Scientist: This site on Protein yippee-like mixes exposed hydrophobic side chains with acidic and basic ones. How can a minibinder cover the greasy parts while accommodating the charges?

The target is MGRLFLEHLGGTRLFSCTNCDVFLTNRSELVSTRFTGATGRAFLFNKVVNLDFGEVQDRIMLTGRHMVRDVSCKKCKVKLGWMYEFATDESQRYKEGRVILERALITESEGFPENVVKNQETDTSPAVSSH

The starting binder is GKKSFEEQLMEIIKQALQFMKHYDFAFLKMNNPERRKKFEKVKQRMIRMYKKKLIKLIKKYLQSQ

Here is the predicted structure of the unmutated complex.
């Protein structure tokens, strides 16, 4: 088996695969919480990493005909949602290139300031509670 | 139940024909050249996907003979 390359976008409000805990995206990439998938509520994200993409499919939705690709966790292969490749209705164009993750299949956490090289926030202020 | 080679073959062909019909119809309604260009790229991906399915099914059949 080949070695997996896993990516990280950084951030402090993280979403990960509930099954294997691999990082997927963060809250700054969240576009909308008003979607529905097979398991219930689904979230639309601008950018998600560590996914495998399935073959392109033709899918008829209440909002019109779309071309989509299923997305699965790159590590554990669990299906997590889909990506919008093309929307035939102009009003739905904003979805193109964006990824749906089903809420039941992802876990939100506060995240850690891992290897994000932050400018050393020098906290030289005395520890004064209350200002 | 099980599906025969002929049934699987006809299903792929039907799906491909339905796809082409629907996308040709949608194309006639598009006026934006950038959208038409993107649509053509997606259409070619769909055609390649159906070709892959057909090739895979035919190879499996020939190997079982």

Colleague: We can compare each mutant with the incumbent, the best design so far. All structures and binding effects here come from computation rather than measurement. Residues are the binder's unless assigned to the target.

Scientist: Take His22Asp, Lys38Ile and Lys52His together. In helix 1, His22 hydrogen-bonds to target Arg65. In helix 2, Lys38 lies against target Phe86 and pairs with target Glu96, while Lys52 grazes target Glu55.

Colleague: The combination is expected to hurt. No reliable binding geometry emerges, and no single swap can be blamed.

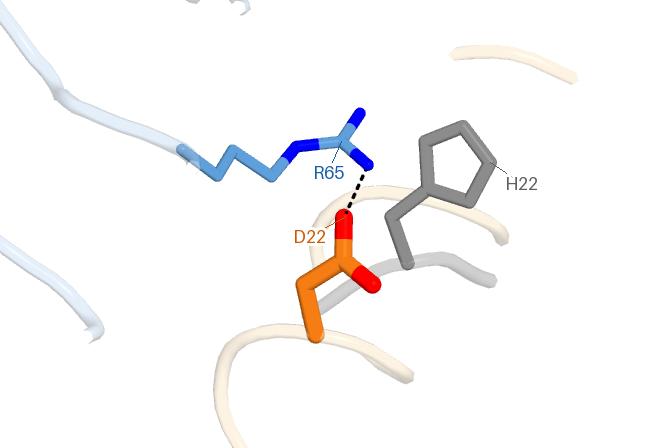
His22Asp beside target Arg65, with the old side chain gray, the new orange and target residues blue. These views use one predicted model apiece and draw its polar contacts as dashes; only those that persist from model to model count as bonds in the text.

Scientist: What about Arg35Asp in helix 2? Arg35 rests against target Phe86 and like-charged Arg93, hydrogen-bonds to the target's Ala87 backbone, and forms a salt bridge with target Glu96.

Colleague: Predicted affinity decreases sharply. The mutant's placement is uncertain, but a carboxylate would probably repel target Glu96.

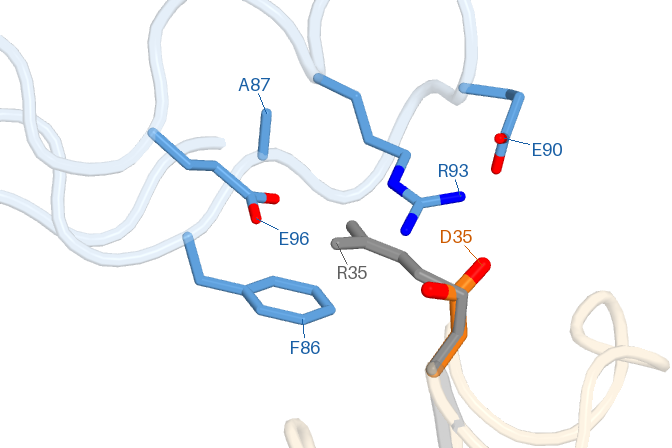
Arg35Asp overlaid on the earlier pose, near target Phe86 and Glu96.

Scientist: And Arg35Val, an uncharged side chain amid those same contacts?

Colleague: That is predicted to be damaging, again without a dependable pose. Valine presumably lacks the reach and hydrogen-bond donors needed here.

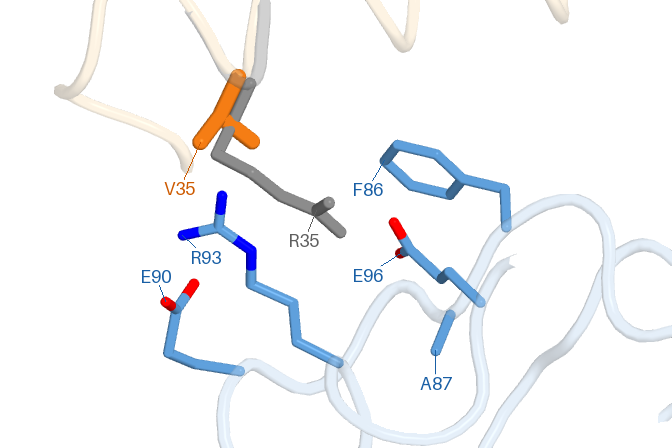
Arg35Val overlaid on the earlier pose, near target Ala87 and Glu96.

Scientist: What does Lys38His do, where lysine meets target Phe86 and Glu96?

Colleague: It is expected to hurt. Its contacts are unresolved, but a shorter, mostly neutral histidine would likely forfeit the salt bridge.

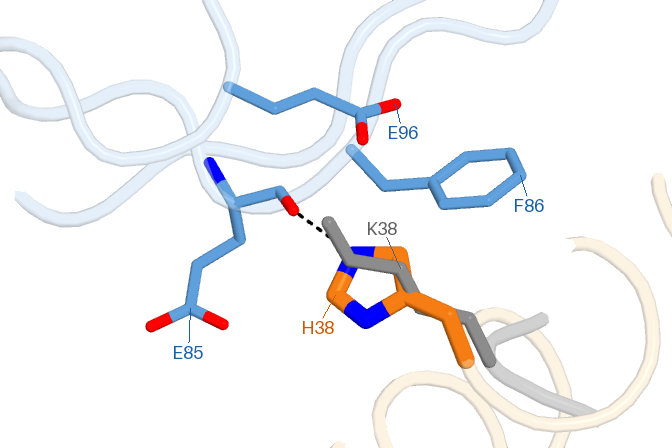
Lys38His with target Glu85, Phe86 and Glu96.

Scientist: Phe19Tyr adds a hydroxyl to a helix 1 ring that leans on target Met67. What follows?

Colleague: Predicted affinity decreases, so the starting design remains the incumbent. No clear arrangement emerges, though a polar group may be costly to bury there.

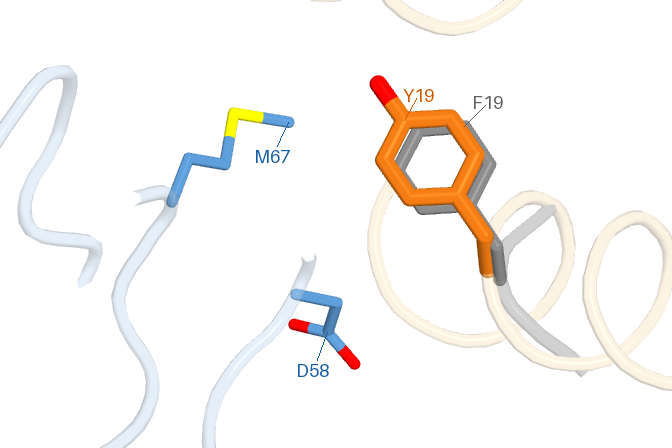
Phe19Tyr with target Asp58 and Met67.

Scientist: How about His22Phe? The histidine both lies against target Arg65 and hydrogen-bonds to it.

Colleague: This is expected to help greatly, and becomes the incumbent. Phe22 loses the hydrogen bond but touches target Arg65, Met67 and Thr88, while Arg45 gains packing against target Glu85. Broader nonpolar contact seems to outweigh the lost bond.

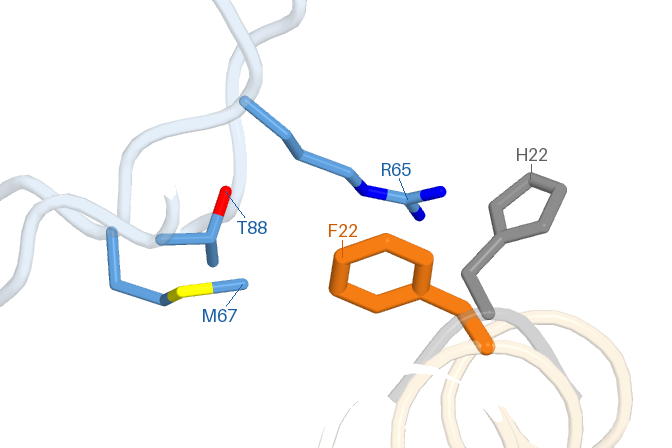
His22Phe with target Arg65, Met67 and Thr88.

Scientist: Arg35 now pairs with target Glu90 as well as Glu96. What happens with Arg35Lys?

Colleague: It is predicted to be very damaging, and the binder cannot be placed with confidence. Positive charge alone appears insufficient; arginine's flat guanidinium can engage several partners at once.

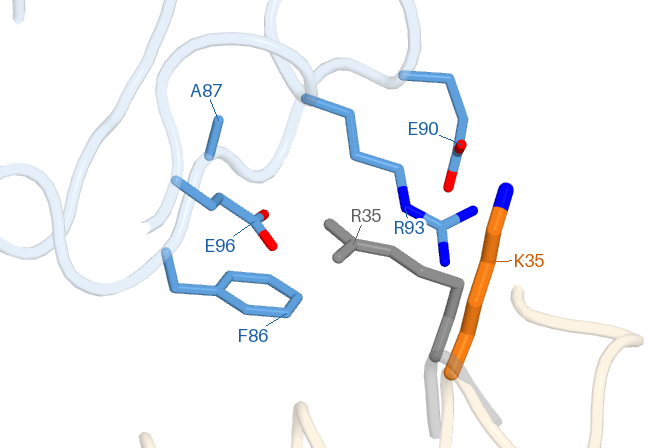
Arg35Lys overlaid on the earlier pose, near target Ala87, Glu90 and Glu96.

Scientist: Met46Val shortens a helix 2 side chain touching target Val56, Gln57, Asp58 and Met67. How does it fare?

Colleague: Predicted affinity increases, and the swap is kept. Val46 retains target Val56 and Gln57. Arg45 reaches target Val56, Met49 meets target Gln57, and Tyr50 hydrogen-bonds to target Asp58, although Phe19 loses target Met67 and Arg35 loses target Glu90. The smaller residue may let the helix settle against the target's strand.

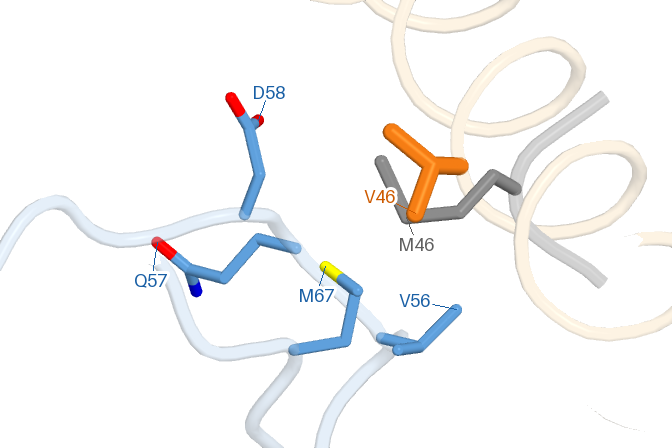
Met46Val with target Val56, Gln57, Asp58 and Met67.

Scientist: Consider Gln18Asp, Arg45Leu and Met49Asn together. Gln18, in helix 1, brushes target Arg65. In helix 2, Arg45 touches target Val56 and pairs with target Glu85 near target Arg69, while Met49 contacts target Gln57.

Colleague: The trio is predicted to be advantageous, and all three carry forward. Asp18 forms a salt bridge with target Arg65, Leu45 keeps target Val56, and Asn49 meets target Glu55. Phe19 regains target Met67, and Arg35 regains target Glu90. The new charge pairing and relief of repulsion from target Arg69 may outweigh the lost bridge, but the contributions cannot be separated.

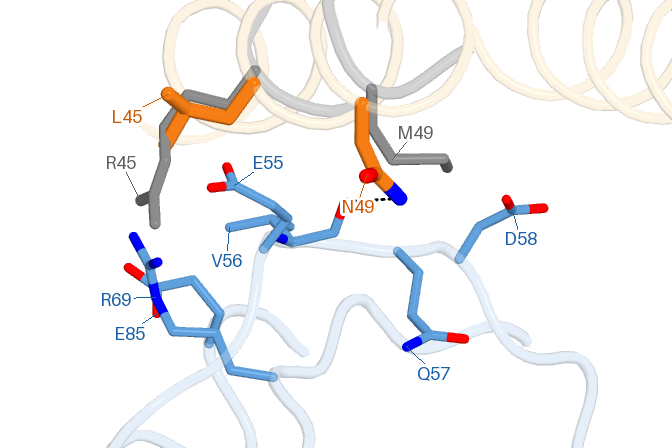
Arg45Leu and Met49Asn with target Glu55, Val56, Arg69 and Glu85.

Scientist: And Arg36Lys, at a helix 2 position with no lasting target contact?

Colleague: It is predicted to be tolerated, without gain, so the incumbent stands. Lysine finds no steady partner either, which probably explains it.

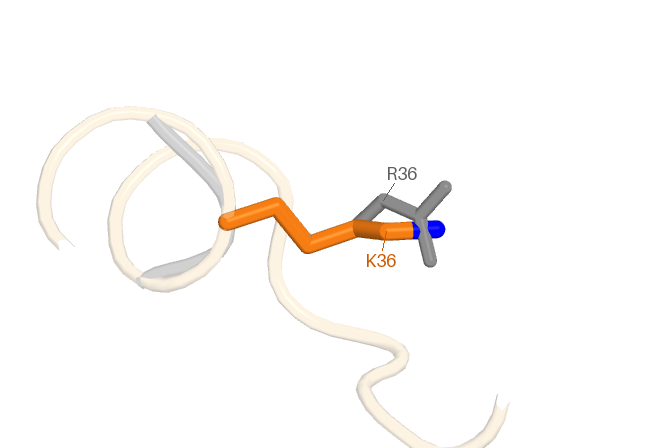
Arg36Lys, with no target residue close enough to draw.

Scientist: Suppose we combine Arg35Lys, Asn49His and Tyr50Trp. Arg35 has its network around target Phe86, Asn49 touches target Glu55, and Tyr50 hydrogen-bonds to target Asp58.

Colleague: Predicted affinity decreases steeply. Lys35 still pairs with target Glu96 and sits near target Arg93, but loses the packing, the backbone bond and the bridge to target Glu90. His49 shifts to target Gln57, and Trp50 touches target Asp58 without a hydrogen bond. Arg35Lys is the likeliest cause, given its earlier effect alone, though the others may contribute.

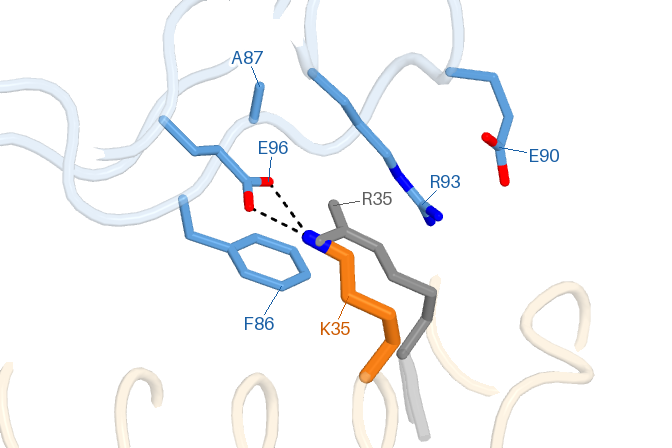
Arg35Lys with target Phe86, Ala87, Glu90, Arg93 and Glu96.

Scientist: What of Lys56Arg, further along helix 2, where lysine has no regular target partner?

Colleague: Predicted affinity is essentially unchanged, and Lys56 stays. Arginine likewise appears to remain outside the interface.

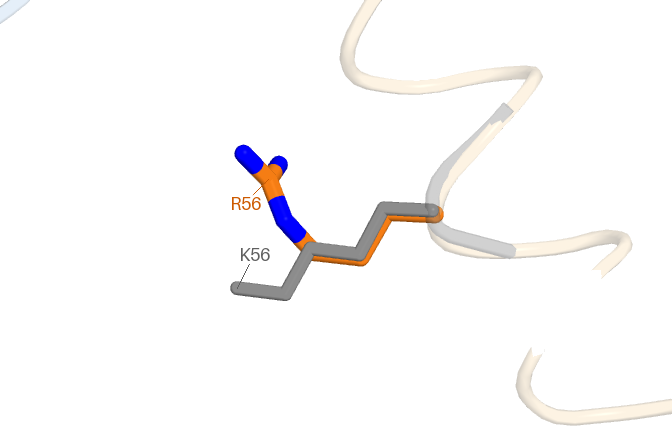
Lys56Arg, with no target residue within drawing range.

Scientist: Ala26Met lengthens a helix 1 residue that makes no consistent target contact. Does that matter?

Colleague: The expected effect is neutral, so alanine remains. Met26 just skims target Thr88, probably too lightly to count.

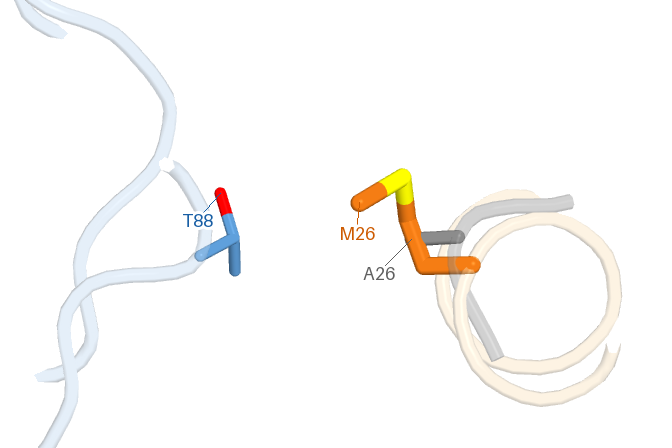
Ala26Met with target Thr88.

Scientist: In the incumbent, Lys52 forms a salt bridge with target Glu55. What about Lys52Asn?

Colleague: It is predicted to be tolerated, but is not adopted. Asn52 has no persistent contact, suggesting that the bridge adds little, perhaps because water competes for both charges.

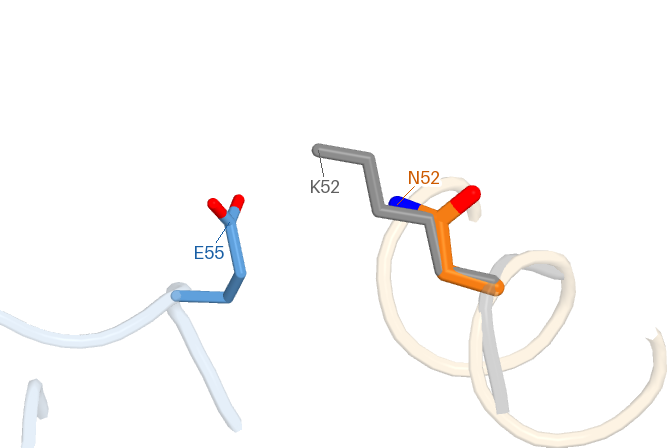
Lys52Asn with target Glu55.

Scientist: Phe19 now lies against target Asp58 and Met67. How does Phe19Asp do?

Colleague: The swap is expected to hurt. Asp19 pairs with target Arg65 but sits against the like-charged target Asp58. Tyr23 picks up target Asp58 and Met67, while Val46's contact and Tyr50's hydrogen bond with that aspartate disappear, and Phe39 leaves target Thr88. Repulsion and lost nonpolar packing plausibly outweigh the gains.

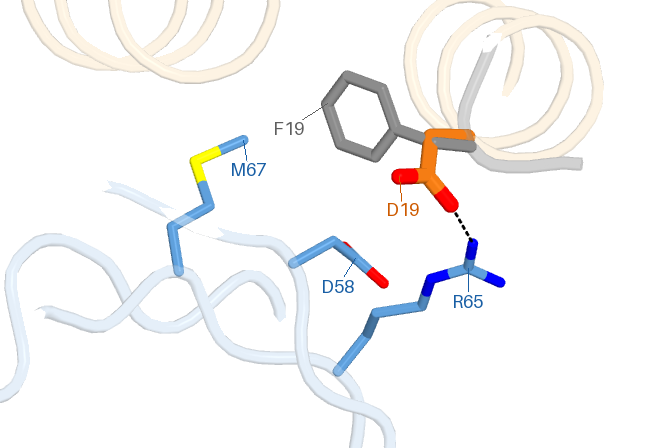
Phe19Asp with target Asp58, Arg65 and Met67.

Scientist: And Phe19Arg, putting a positive charge beside those same target residues?

Colleague: That is predicted to be severely damaging. Arg19 pairs with target Asp58 and bonds to the target's Val56 backbone, and Tyr23 again joins the interface. However, Asp18 loses its bridge to target Arg65, and Phe22 and Phe39 lose target Thr88. Taken with tyrosine and aspartate, this suggests position 19 needs a nonpolar side chain.

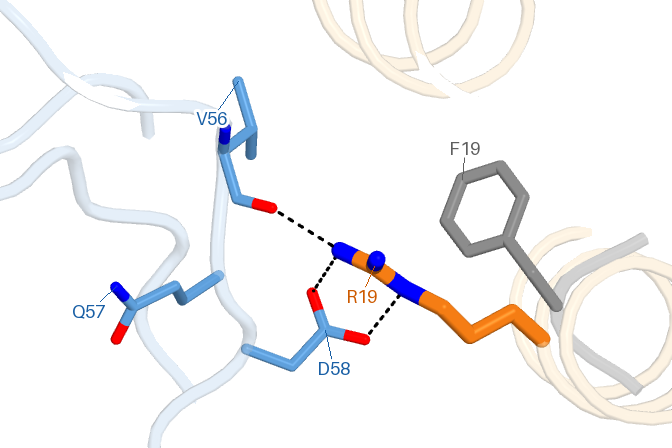
Phe19Arg with target Val56, Gln57 and Asp58, the old binder overlaid on the new pose.

Scientist: What about Phe27Val, Arg48Lys and Lys52Asn together? Phe27 in helix 1 and Arg48 in helix 2 lack stable target contacts, while Lys52 pairs with target Glu55.

Colleague: Predicted affinity holds about level, and the incumbent stays. None of the replacements engages the target steadily, again suggesting that the bridge is dispensable.

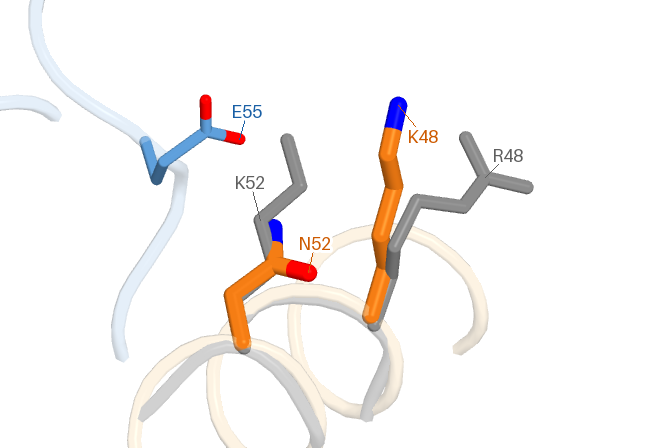
Lys52Asn and Arg48Lys with target Glu55.

Scientist: Which design comes out best overall?

Colleague: The one carrying Gln18Asp, His22Phe, Arg45Leu, Met46Val and Met49Asn. Its predicted binding is far better than the starting design's, and its interface is modelled with confidence.

Its sequence is GKKSFEEQLMEIIKQALDFMKFYDFAFLKMNNPERRKKFEKVKQLVIRNYKKKLIKLIKKYLQSQ

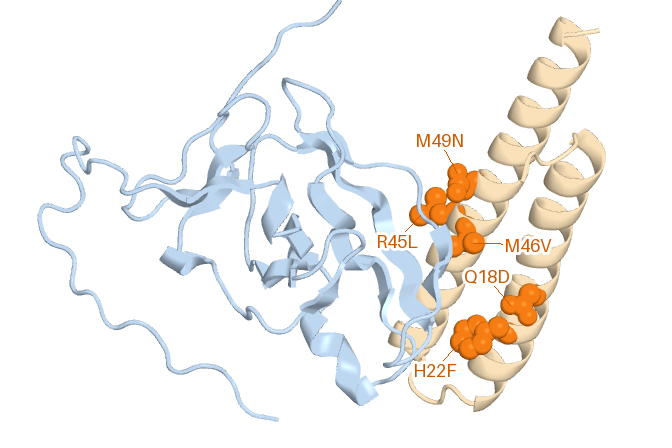
The final complex, with the target pale blue, the binder pale orange and side chains that differ from the start as orange spheres.

Scientist: So what does this target want from a binder?

Colleague: The predictions favor arginine at 35, reaching the target's Ala87 backbone, Glu90 and Glu96, with Lys38 alongside. They favor phenylalanines at 19 and 22, which join Met30, Phe39 and Val42 in covering the patch around target Met67, Phe86 and Thr88. Compact valine suits 46, with Tyr50 bonding to target Asp58. Asp18, Leu45 and Asn49 are favored as a set, while the swaps at 26, 27, 36, 48 and 56, and asparagine at 52, make little predicted difference. The predictions argue against replacing Arg35, even with lysine, and against putting polar or charged groups at 19, even when they offer a new salt bridge.